# Tuning a nanobody against an IS200/IS605 transposase

The target is an IS200/IS605 family transposase, or possibly one domain of it, from the Bacteroidota/Chlorobiota group: MKCHLIFCIKYRRKILYGKFDDDIKTIFQSVADNSDFDIDIMETDKDHVHFLISYPPNLSVTSIVRKLKQESTIFAWKFHSYTLKQYFWKKRTLWSDGYFVCSIGEANPNTVREYIRNQG

The starting nanobody (VHH) is: QVQLVESGGGVVQTGDSLMLSCTVSGHLFEKLSVGWFRQTPRKQREFVAAIDPSGSTTIYGNSVKGRFTVSRDNAKNMVYLRMNSLKPEDTAVYFCAVNLNFSLLTRGGRRLRYWGQGTQVTVSS

Predicted complex (target, then binder):
């Protein structure tokens, strides 16, 4: 099965660039390597990440999202705490709660743009 | 993204030594575990050796234990495989791979995304 998956940085902080962007992508791929799903495509754009995910029918999208968010937050704070403290000073957070998900045939560019716009 | 390049392969005689190198791009290298694997045409990819980010934990495949040594230089973004007492059975394409999870490297490596292109080692009698 395949789906589009999008999550945004909490408060729409534009931190997905430079070294942090490279590292978060490496982290996401390492998480997928230790999981039953595959990341076919991964793209970032300053405050959000886009995935194309391949996964078996017995694995829920909710569990995939939880794993990607939880583990990437742990490793991002482990490796980049000084940078992240400047944006998230109360809690060790990274991603907004919610996510956008759709099957391959359902997503269109306008629907994705509207989701991203409404996350701010 | 992470890119890996192996070097140091070649043709050697039984009993010779050879050192392979793996250069890993990116500044997360010091956080990554690295594994060495080898592939022959007739067999599935075989685990050779793995090293954790600090270099203090190493694991070797049974067929190479005592003959091969893995090491790393985090300042140079490099991992090395020193192969001593080479045998014709060591003839293969050697690959390096990386992951944040050390134990995943020892589980056969099929799920790993970040691999080098490989370097050929040929041991003649």
């Amino acid at each position: 099965m395949k789906c589009h998956l999008i999550f945004c940085i909490k408060y729409r902080r534009k931190i997905l660039y430079g070294k942090f962007d490279d590292d978060i992508k490496t982290i996401f791929q390492s998480v997928a390597d230790n999981s039953d799903f595959d990341i076919d495509i991964m793209e970032t754009d300053k405050d959000h990440v886009h995935f194309l995910i391949s996964y078996p029918p017995n694995l829920s999208v909710t569990s995939i999202v939880r794993k990607l968010k939880q583990e990437s937050t742990i490793f991002a704070w482990k490796f980049h705490s000084y940078t992240l403290k400047q944006y998230f000073w109360k809690k060790r957070t990274l991603w907004s709660d919610g996510y956008f998900v759709c099957s391959i045939g359902e997503a269109n560019p306008n629907t994705v743009r509207e989701y991203i716009r409404n996350q701010g | 993204q992470v890119q890996l390049v192996e070097s140091g392969g070649g043709v050697v005689q039984t009993g010779d030594s050879l050192m392979l190198s793996c250069t890993v791009s990116g500044h997360l290298f010091e956080k990554l575990s690295v594994g060495w694997f080898r592939q022959t045409p007739r067999k599935q990819r075989e685990f050779v050796a793995a090293i954790d980010p600090s270099g203090s934990t190493t694991i070797y495949g049974n067929s190479v234990k005592g003959r091969f040594t893995v090491s790393r230089d985090n300042a140079k973004n490099m991992v090395y495989l020193r192969m001593n007492s080479l045998k014709p059975e060591d003839t293969a394409v050697y690959f390096c791979a990386v992951n944040l999870n050390f134990s995943l490297l020892t589980r056969g490596g099929r799920r790993l995304r970040y691999w080098g292109q490989g370097t050929q080692v040929t041991v003649s009698s």

The target site is mostly helical. A hydrophobic patch of Ile27, Phe75 and Phe79 lies near the polar Asp23, Thr26, Ser30, Asp33 and Asn34, and the site continues through a loop to Asp38 on a strand. The nanobody binds mainly through CDR1 and CDR3 in the starting model.

All structures and binding effects here are inferred by computation, and none has been observed experimentally. Numbering runs sequentially along each chain and follows no antibody scheme. Mutations are always in the binder, and each round starts from the best design so far, called the working design.

## Round 1: K31A + L112Y

With K31A + L112Y, predicted affinity falls sharply. The binder's Lys31, in CDR1, rests against the target's Phe79, while Leu112 in CDR3 only grazes target Asp33. The variant has no reliable pose, so either the lost packing at 31 or the added bulk at 112 could be responsible.

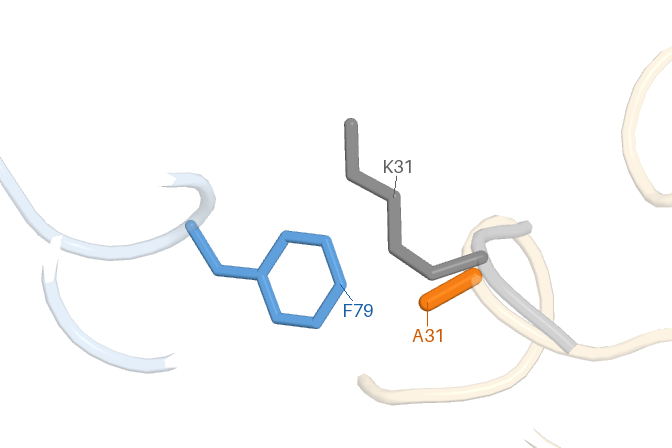
K31A near target Phe79, overlaid on the earlier pose, with the old side chain in gray, the new one in orange and target residues in blue. These views use one predicted model apiece and draw its polar contacts as dashes; the text follows the consensus of the predictions, so the two can differ.

## Round 2: N101F

N101F ranks higher. The binder's Asn101, in CDR3, hardly reaches target Asn34, whereas phenylalanine packs against the target's Ser30, Asn34 and Phe75. The ring probably covers nonpolar surface that the small amide leaves unused. Phe101 joins the working design.

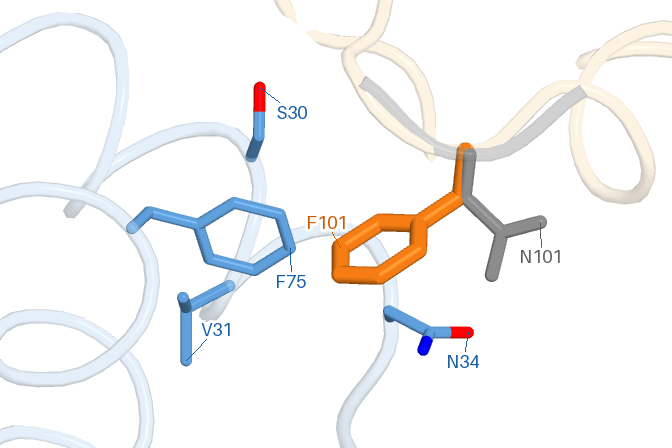
N101F with target Ser30, Val31, Asn34 and Phe75.

## Round 3: L28K + N99H + R111N

L28K + N99H + R111N ranks far lower. In the working design, CDR1's Leu28 packs against target Asp23, Thr26 and Phe79. In CDR3, Asn99 lies against target Ser30 and hydrogen-bonds to Asp33. Arg111 forms a salt bridge with target Asp38 and hydrogen-bonds to the backbone of Ala32, Asp33, Ser35 and Phe37.

Asparagine at 111 has neither that reach nor that charge, but with three interface residues changed and no dependable pose, the blame cannot be assigned.

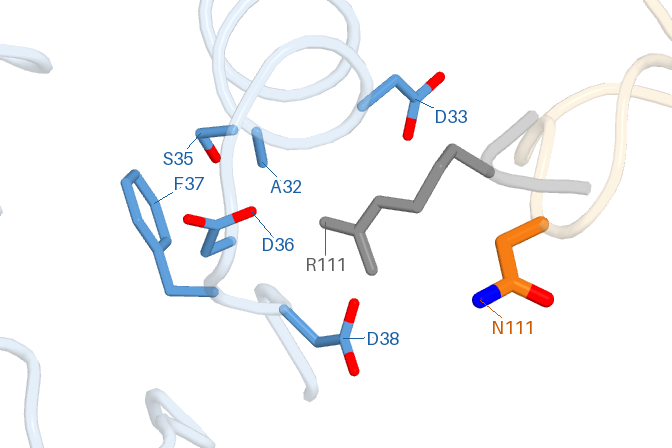
R111N overlaid on the earlier pose, with target residues Ala32 through Asp38.

## Round 4: N99L

N99L alone causes a large fall in predicted affinity, and the complex can no longer be modelled with confidence. Leucine is similar in size to asparagine but cannot donate a hydrogen bond to target Asp33. The position seems to need a compact polar group beside that carboxylate and Ser30, although Asn99 may also help shape CDR3.

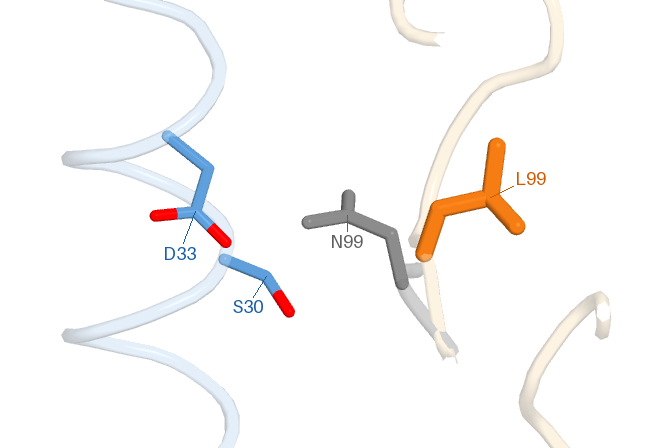
N99L overlaid on the earlier pose, beside target Ser30 and Asp33.

## Round 5: N99K + L112F + Y114H

Predicted affinity drops steeply with N99K + L112F + Y114H, and no convincing pose emerges. Lysine at 99 might seem a natural partner for target Asp33, but it is much longer than asparagine. The variant also enlarges the marginal residue 112 and replaces CDR3's Tyr114, which packs on target Thr26 and Gln29. Losing Asn99 could be enough to explain the result.

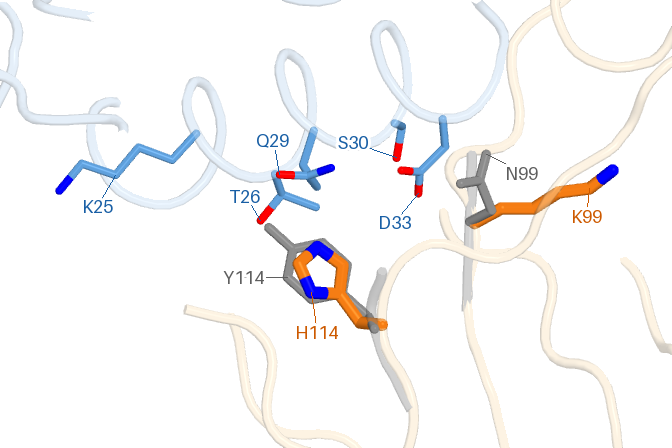
Y114H and N99K overlaid on the earlier pose, with target Lys25, Thr26, Gln29, Ser30 and Asp33.

## Round 6: L28Y + K31V + N99Y

L28Y + K31V + N99Y ranks much lower, with no trustworthy pose. Both CDR1 residues that touch target Phe79 change shape, and a large ring replaces the amide that bonds to target Asp33. Since replacing Asn99 is costly even alone, this says little about positions 28 and 31.

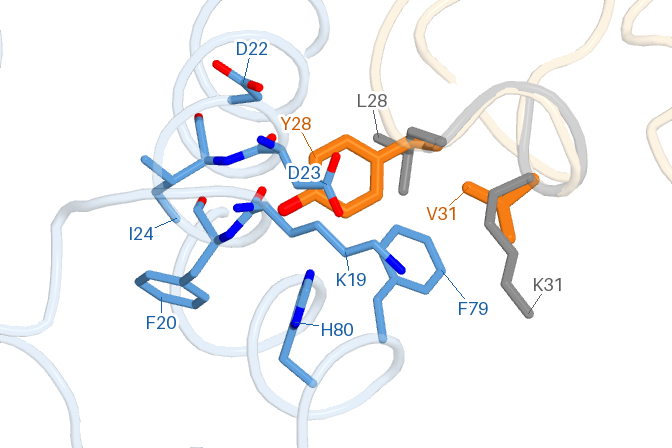
L28Y and K31V overlaid on the earlier pose, near target residues including Lys19, Asp23 and Phe79.

## Round 7: L104V + R111K

L104V + R111K raises predicted affinity. In CDR3, valine at 104 packs against target Asp33 and Asn34 just as leucine does. Lysine at 111 keeps the salt bridge to target Asp38 and the hydrogen bonds to the backbone of Ala32, Ser35 and Phe37, giving up the one to Asp33. Its ammonium group suits this cluster of oxygen atoms.

Elsewhere, the binder's Gln1 gains contact with target Lys25, and Leu100 loses contact with target Ile27. The contacts do not clearly explain the gain or show which mutation supplies it. Both are carried forward.

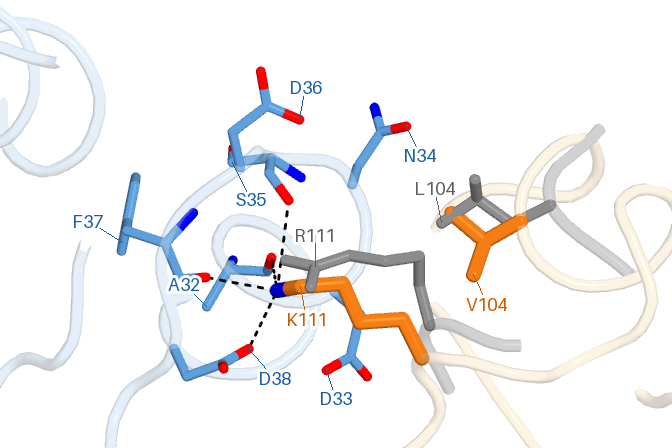
R111K and L104V with target residues Ala32 through Asp38.

## Round 8: L32Y + R107T + L112I

The L32Y + R107T + L112I variant ranks lower. Tyrosine at CDR1 position 32 only brushes target Thr26, as leucine does. In CDR3, threonine loses Arg107's hydrogen bond to target Asn34, and Ile112 makes no lasting contact.

The binder's Ser103 picks up a bond to Asn34 and Leu100 packs more widely, but Asn99 loses its packing on target Ser30 and the N-terminal contacts go. The missing Arg107 bond is one plausible cost among several.

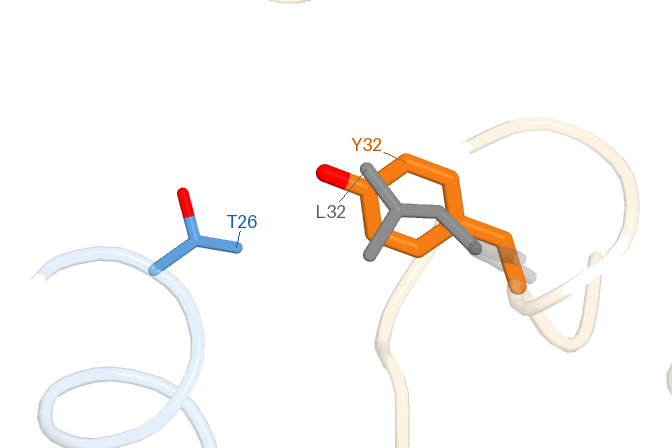
L32Y beside target Thr26.

## Round 9: K31H + L32F

K31H + L32F leaves predicted affinity essentially unchanged. His31 takes over the packing on target Phe79, and Phe32 makes fuller contact with target Thr26 than leucine does. The binder's Leu100 regains target Ile27, but Gln1 and Val2 lose their contacts, and Arg113 loses its hydrogen bond to the backbone of target Ile39. Gains and losses may cancel, and the working design stays as it is.

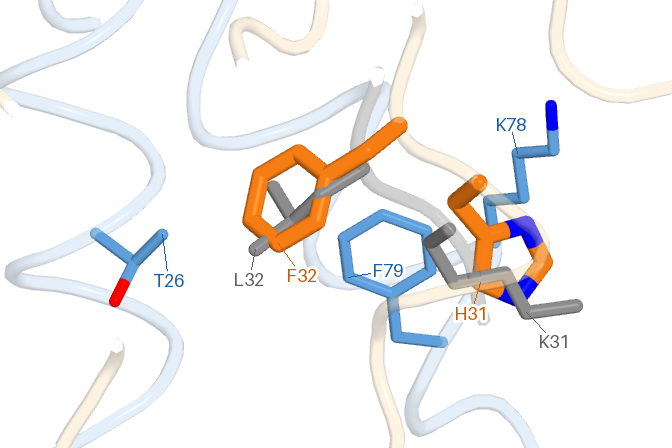
K31H and L32F with target Thr26, Lys78 and Phe79.

## Round 10: L32P + F101Y + R107N

A large drop in predicted affinity follows L32P + F101Y + R107N. Pro32 has no stable contact with the target, and Asn107 only skims the stretch around target Asn34 where arginine makes a hydrogen bond. Tyr101 keeps target Ser30 and Phe75 and reaches Ile27, but loses Phe101's contacts with Val31 and Asn34.

The whole pose shifts, with the binder's Phe29 moving onto target Asp23 and Thr26. Proline may distort CDR1, or the added hydroxyl may fit poorly at 101, but the effects cannot be separated.

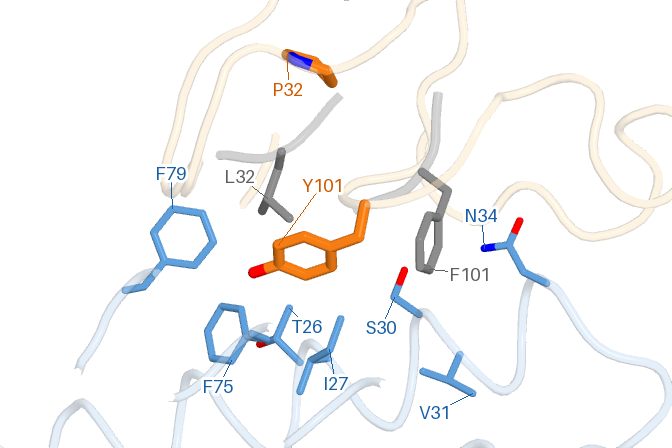
F101Y and L32P with target Thr26, Ile27, Ser30, Val31, Asn34, Phe75 and Phe79.

## Round 11: K31H + L32F + Y114D

K31H + L32F + Y114D ranks higher. His31 and Phe32 again pack on target Phe79 and Thr26, while Asp114 gives up tyrosine's contacts with target Thr26 and Gln29. The binder's Leu100 regains target Ile27 and Ser103 bonds to target Asn34, though Leu28 leaves Thr26 and the N-terminal contacts disappear.

The CDR1 pair alone is neutral in round 9, so Y114D appears to make the difference in this background. Aspartate has no persistent target contact, so the benefit may be indirect, perhaps by leaving room for Phe32 near Thr26. All three mutations enter the working design.

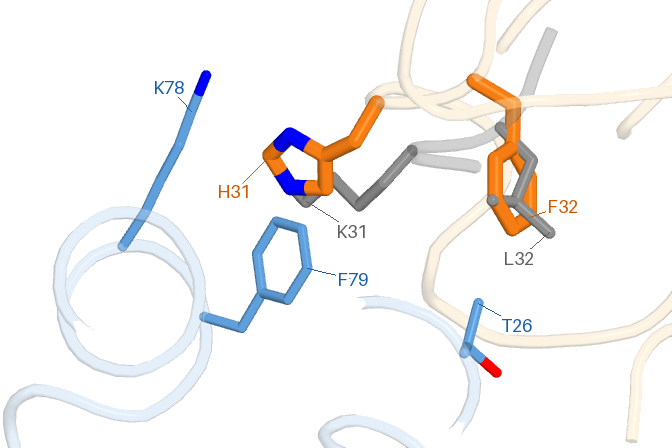
K31H and L32F in this variant, with target Thr26, Lys78 and Phe79.

## Round 12: F101D + L105I + K111R

Predicted affinity falls a long way with F101D + L105I + K111R. Asp101 hydrogen-bonds to target Asn34 but abandons the ring's packing on Ser30, Val31, Asn34 and Phe75. CDR3 position 105 has no regular contact before or after, and Arg111 retains the salt bridge to target Asp38. Arginine is tolerated there in earlier designs, so the likeliest cause is putting a charge where a ring covered hydrophobic surface.

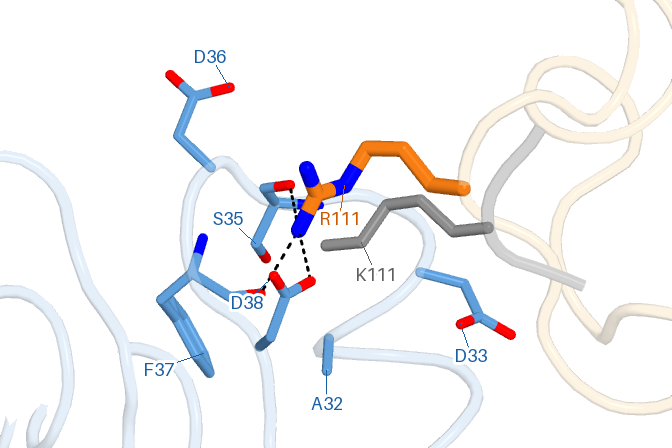
K111R with target Ala32, Asp33, Ser35, Asp36, Phe37 and Asp38.

## Round 13: F101D + V104L + K111R

F101D + V104L + K111R ranks far below the working design. Asp101 touches only target Asn34, while Leu104 keeps valine's contacts. Arg111 holds the salt bridge to target Asp38 without lysine's backbone bonds, and the binder's Asn99 switches its hydrogen bonding from target Asp33 to Ser30 and Asn34. Undoing round 7 may contribute, but the loss of Phe101 is again the main suspect.

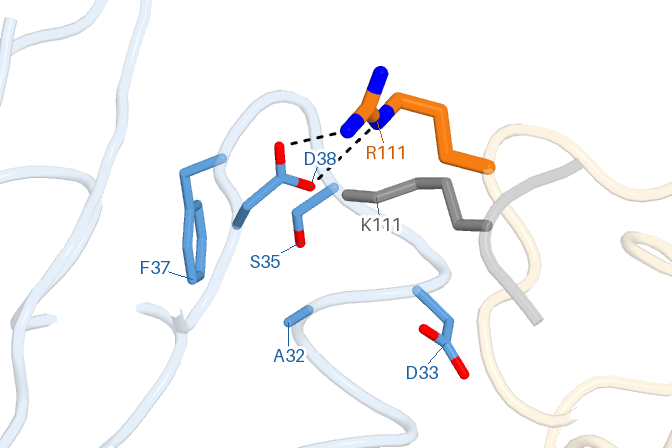
K111R with target Ala32, Asp33, Ser35, Phe37 and Asp38.

## Round 14: L100Q + L112P

L100Q + L112P sharply lowers predicted affinity and yields no credible pose. CDR3's Leu100 sits against the target's Ile27, Ser30, Phe75 and Phe79, with a backbone hydrogen bond to Ser30. A polar glutamine is probably a poor match for that greasy pocket. Residue 112 hardly touches the target, but proline there could also disturb the loop.

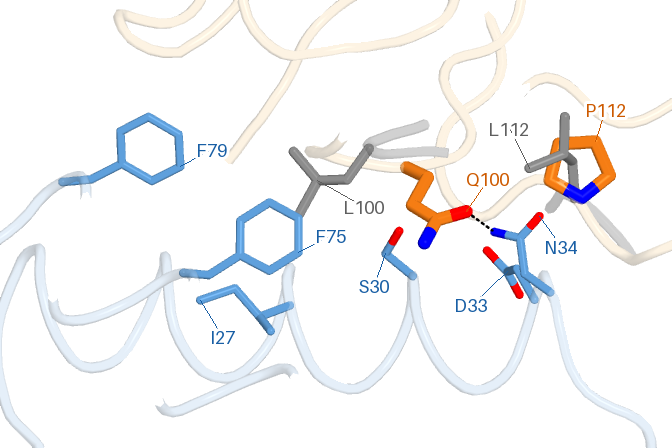
L100Q and L112P with target Ile27, Ser30, Asp33, Asn34, Phe75 and Phe79.

## Round 15: L28W + L100Y

The pair L28W + L100Y ranks much lower. Trp28 hydrogen-bonds to target Asp23 and packs on Asp23 and Thr26, but leaves Phe79. Tyr100 keeps target Ile27 and Phe75 while losing Phe79 and Ser30, including the backbone bond. Its neighbour Phe101 trades target Phe75 for Glu71. The larger rings seem to disrupt packing on the target's phenylalanines, though neither mutation is tested alone.

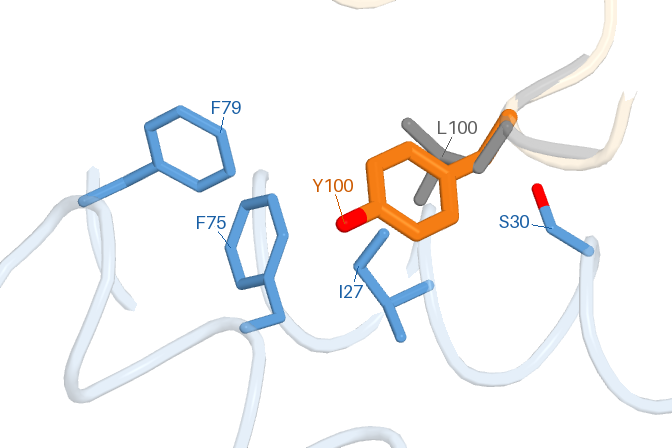
L100Y with target Ile27, Ser30, Phe75 and Phe79.

## Round 16: F101P

With F101P alone, predicted affinity falls steeply and the pose becomes uncertain. Proline is too compact to replace the ring across target Ser30, Val31, Asn34 and Phe75. It also constrains the backbone beside the binder's Leu100, so both packing and loop shape may suffer.

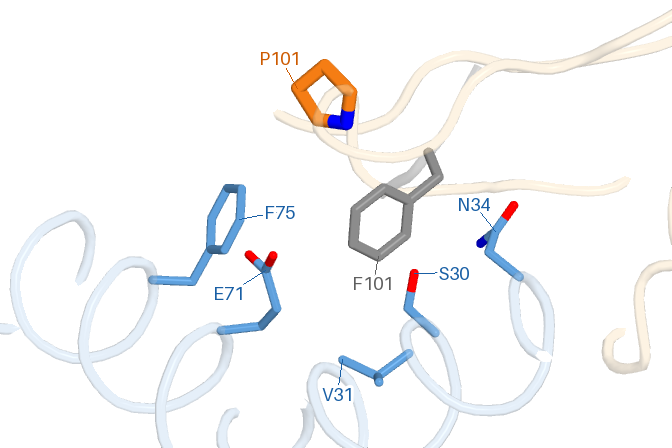
F101P with target Ser30, Val31, Asn34, Glu71 and Phe75.

## Round 17: L100Y + F101R

L100Y + F101R ranks far lower, and no reliable complex is predicted. Both CDR3 residues that pack on target Phe75 change, one growing bulkier and the other becoming charged. Arginine could in principle pair with the target's nearby Glu71, but nothing suggests that this makes up for the altered hydrophobic core.

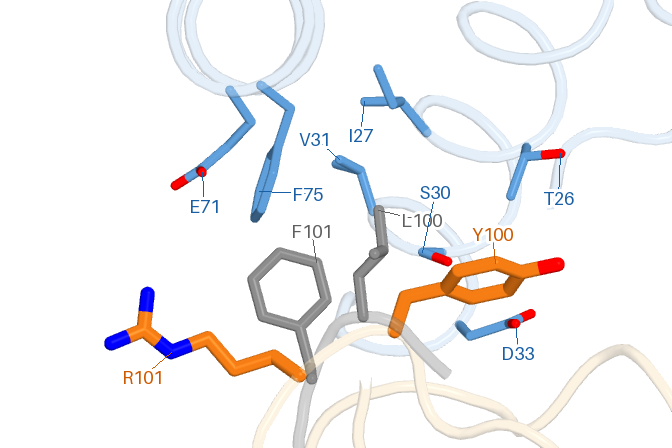
L100Y and F101R overlaid on the earlier pose, with target residues including Ile27, Ser30, Val31, Glu71 and Phe75.

## The final design and what the target wants

The best design comes from round 11 and carries K31H + L32F + N101F + L104V + R111K + Y114D. It ranks far above the start, and its interface is predicted with confidence.

Its sequence is: QVQLVESGGGVVQTGDSLMLSCTVSGHLFEHFSVGWFRQTPRKQREFVAAIDPSGSTTIYGNSVKGRFTVSRDNAKNMVYLRMNSLKPEDTAVYFCAVNLFFSVLTRGGRKLRDWGQGTQVTVSS

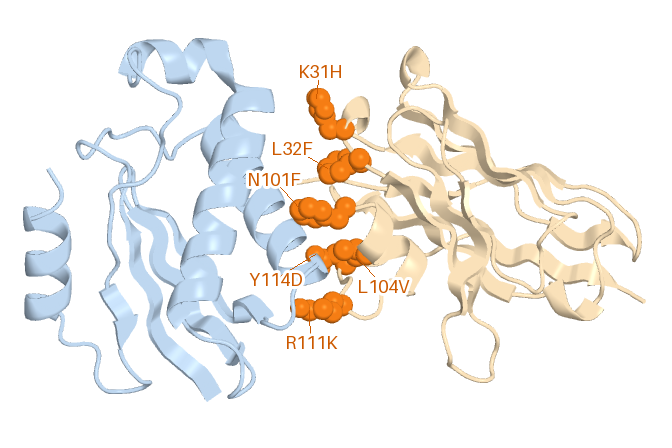
The final complex, with the target in pale blue, the binder in pale orange and the side chains that differ from the start as orange spheres.

The predictions favor an interface built on binder positions 99 to 101. Position 99 suits a compact polar side chain, asparagine, bonded to target Asp33. Position 100 suits leucine among target Ile27, Phe75 and Phe79, and 101 suits phenylalanine across target Ser30, Val31, Asn34 and Phe75. Single mutations support the choices at 99 and 101, while the case for Leu100 rests on combinations.

Around that core, the models favor a long, positive side chain at 111 for target Asp38 and the adjoining backbone, with lysine in the best design. The binder's Ser103 and Arg107 hydrogen-bond to target Asn34, and Val104 packs alongside. In CDR1, His27 bonds to target Asp23, Leu28 and His31 cover target Phe79, and Phe32 rests on target Thr26. With that CDR1, aspartate is favored over tyrosine at 114, despite making no steady contact.

The predictions argue against replacing Asn99, putting polar or bulkier residues at 100, or putting a charge or proline at 101. In these variants, a new hydrogen bond at the edge of the hydrophobic patch does not make up for lost packing on it.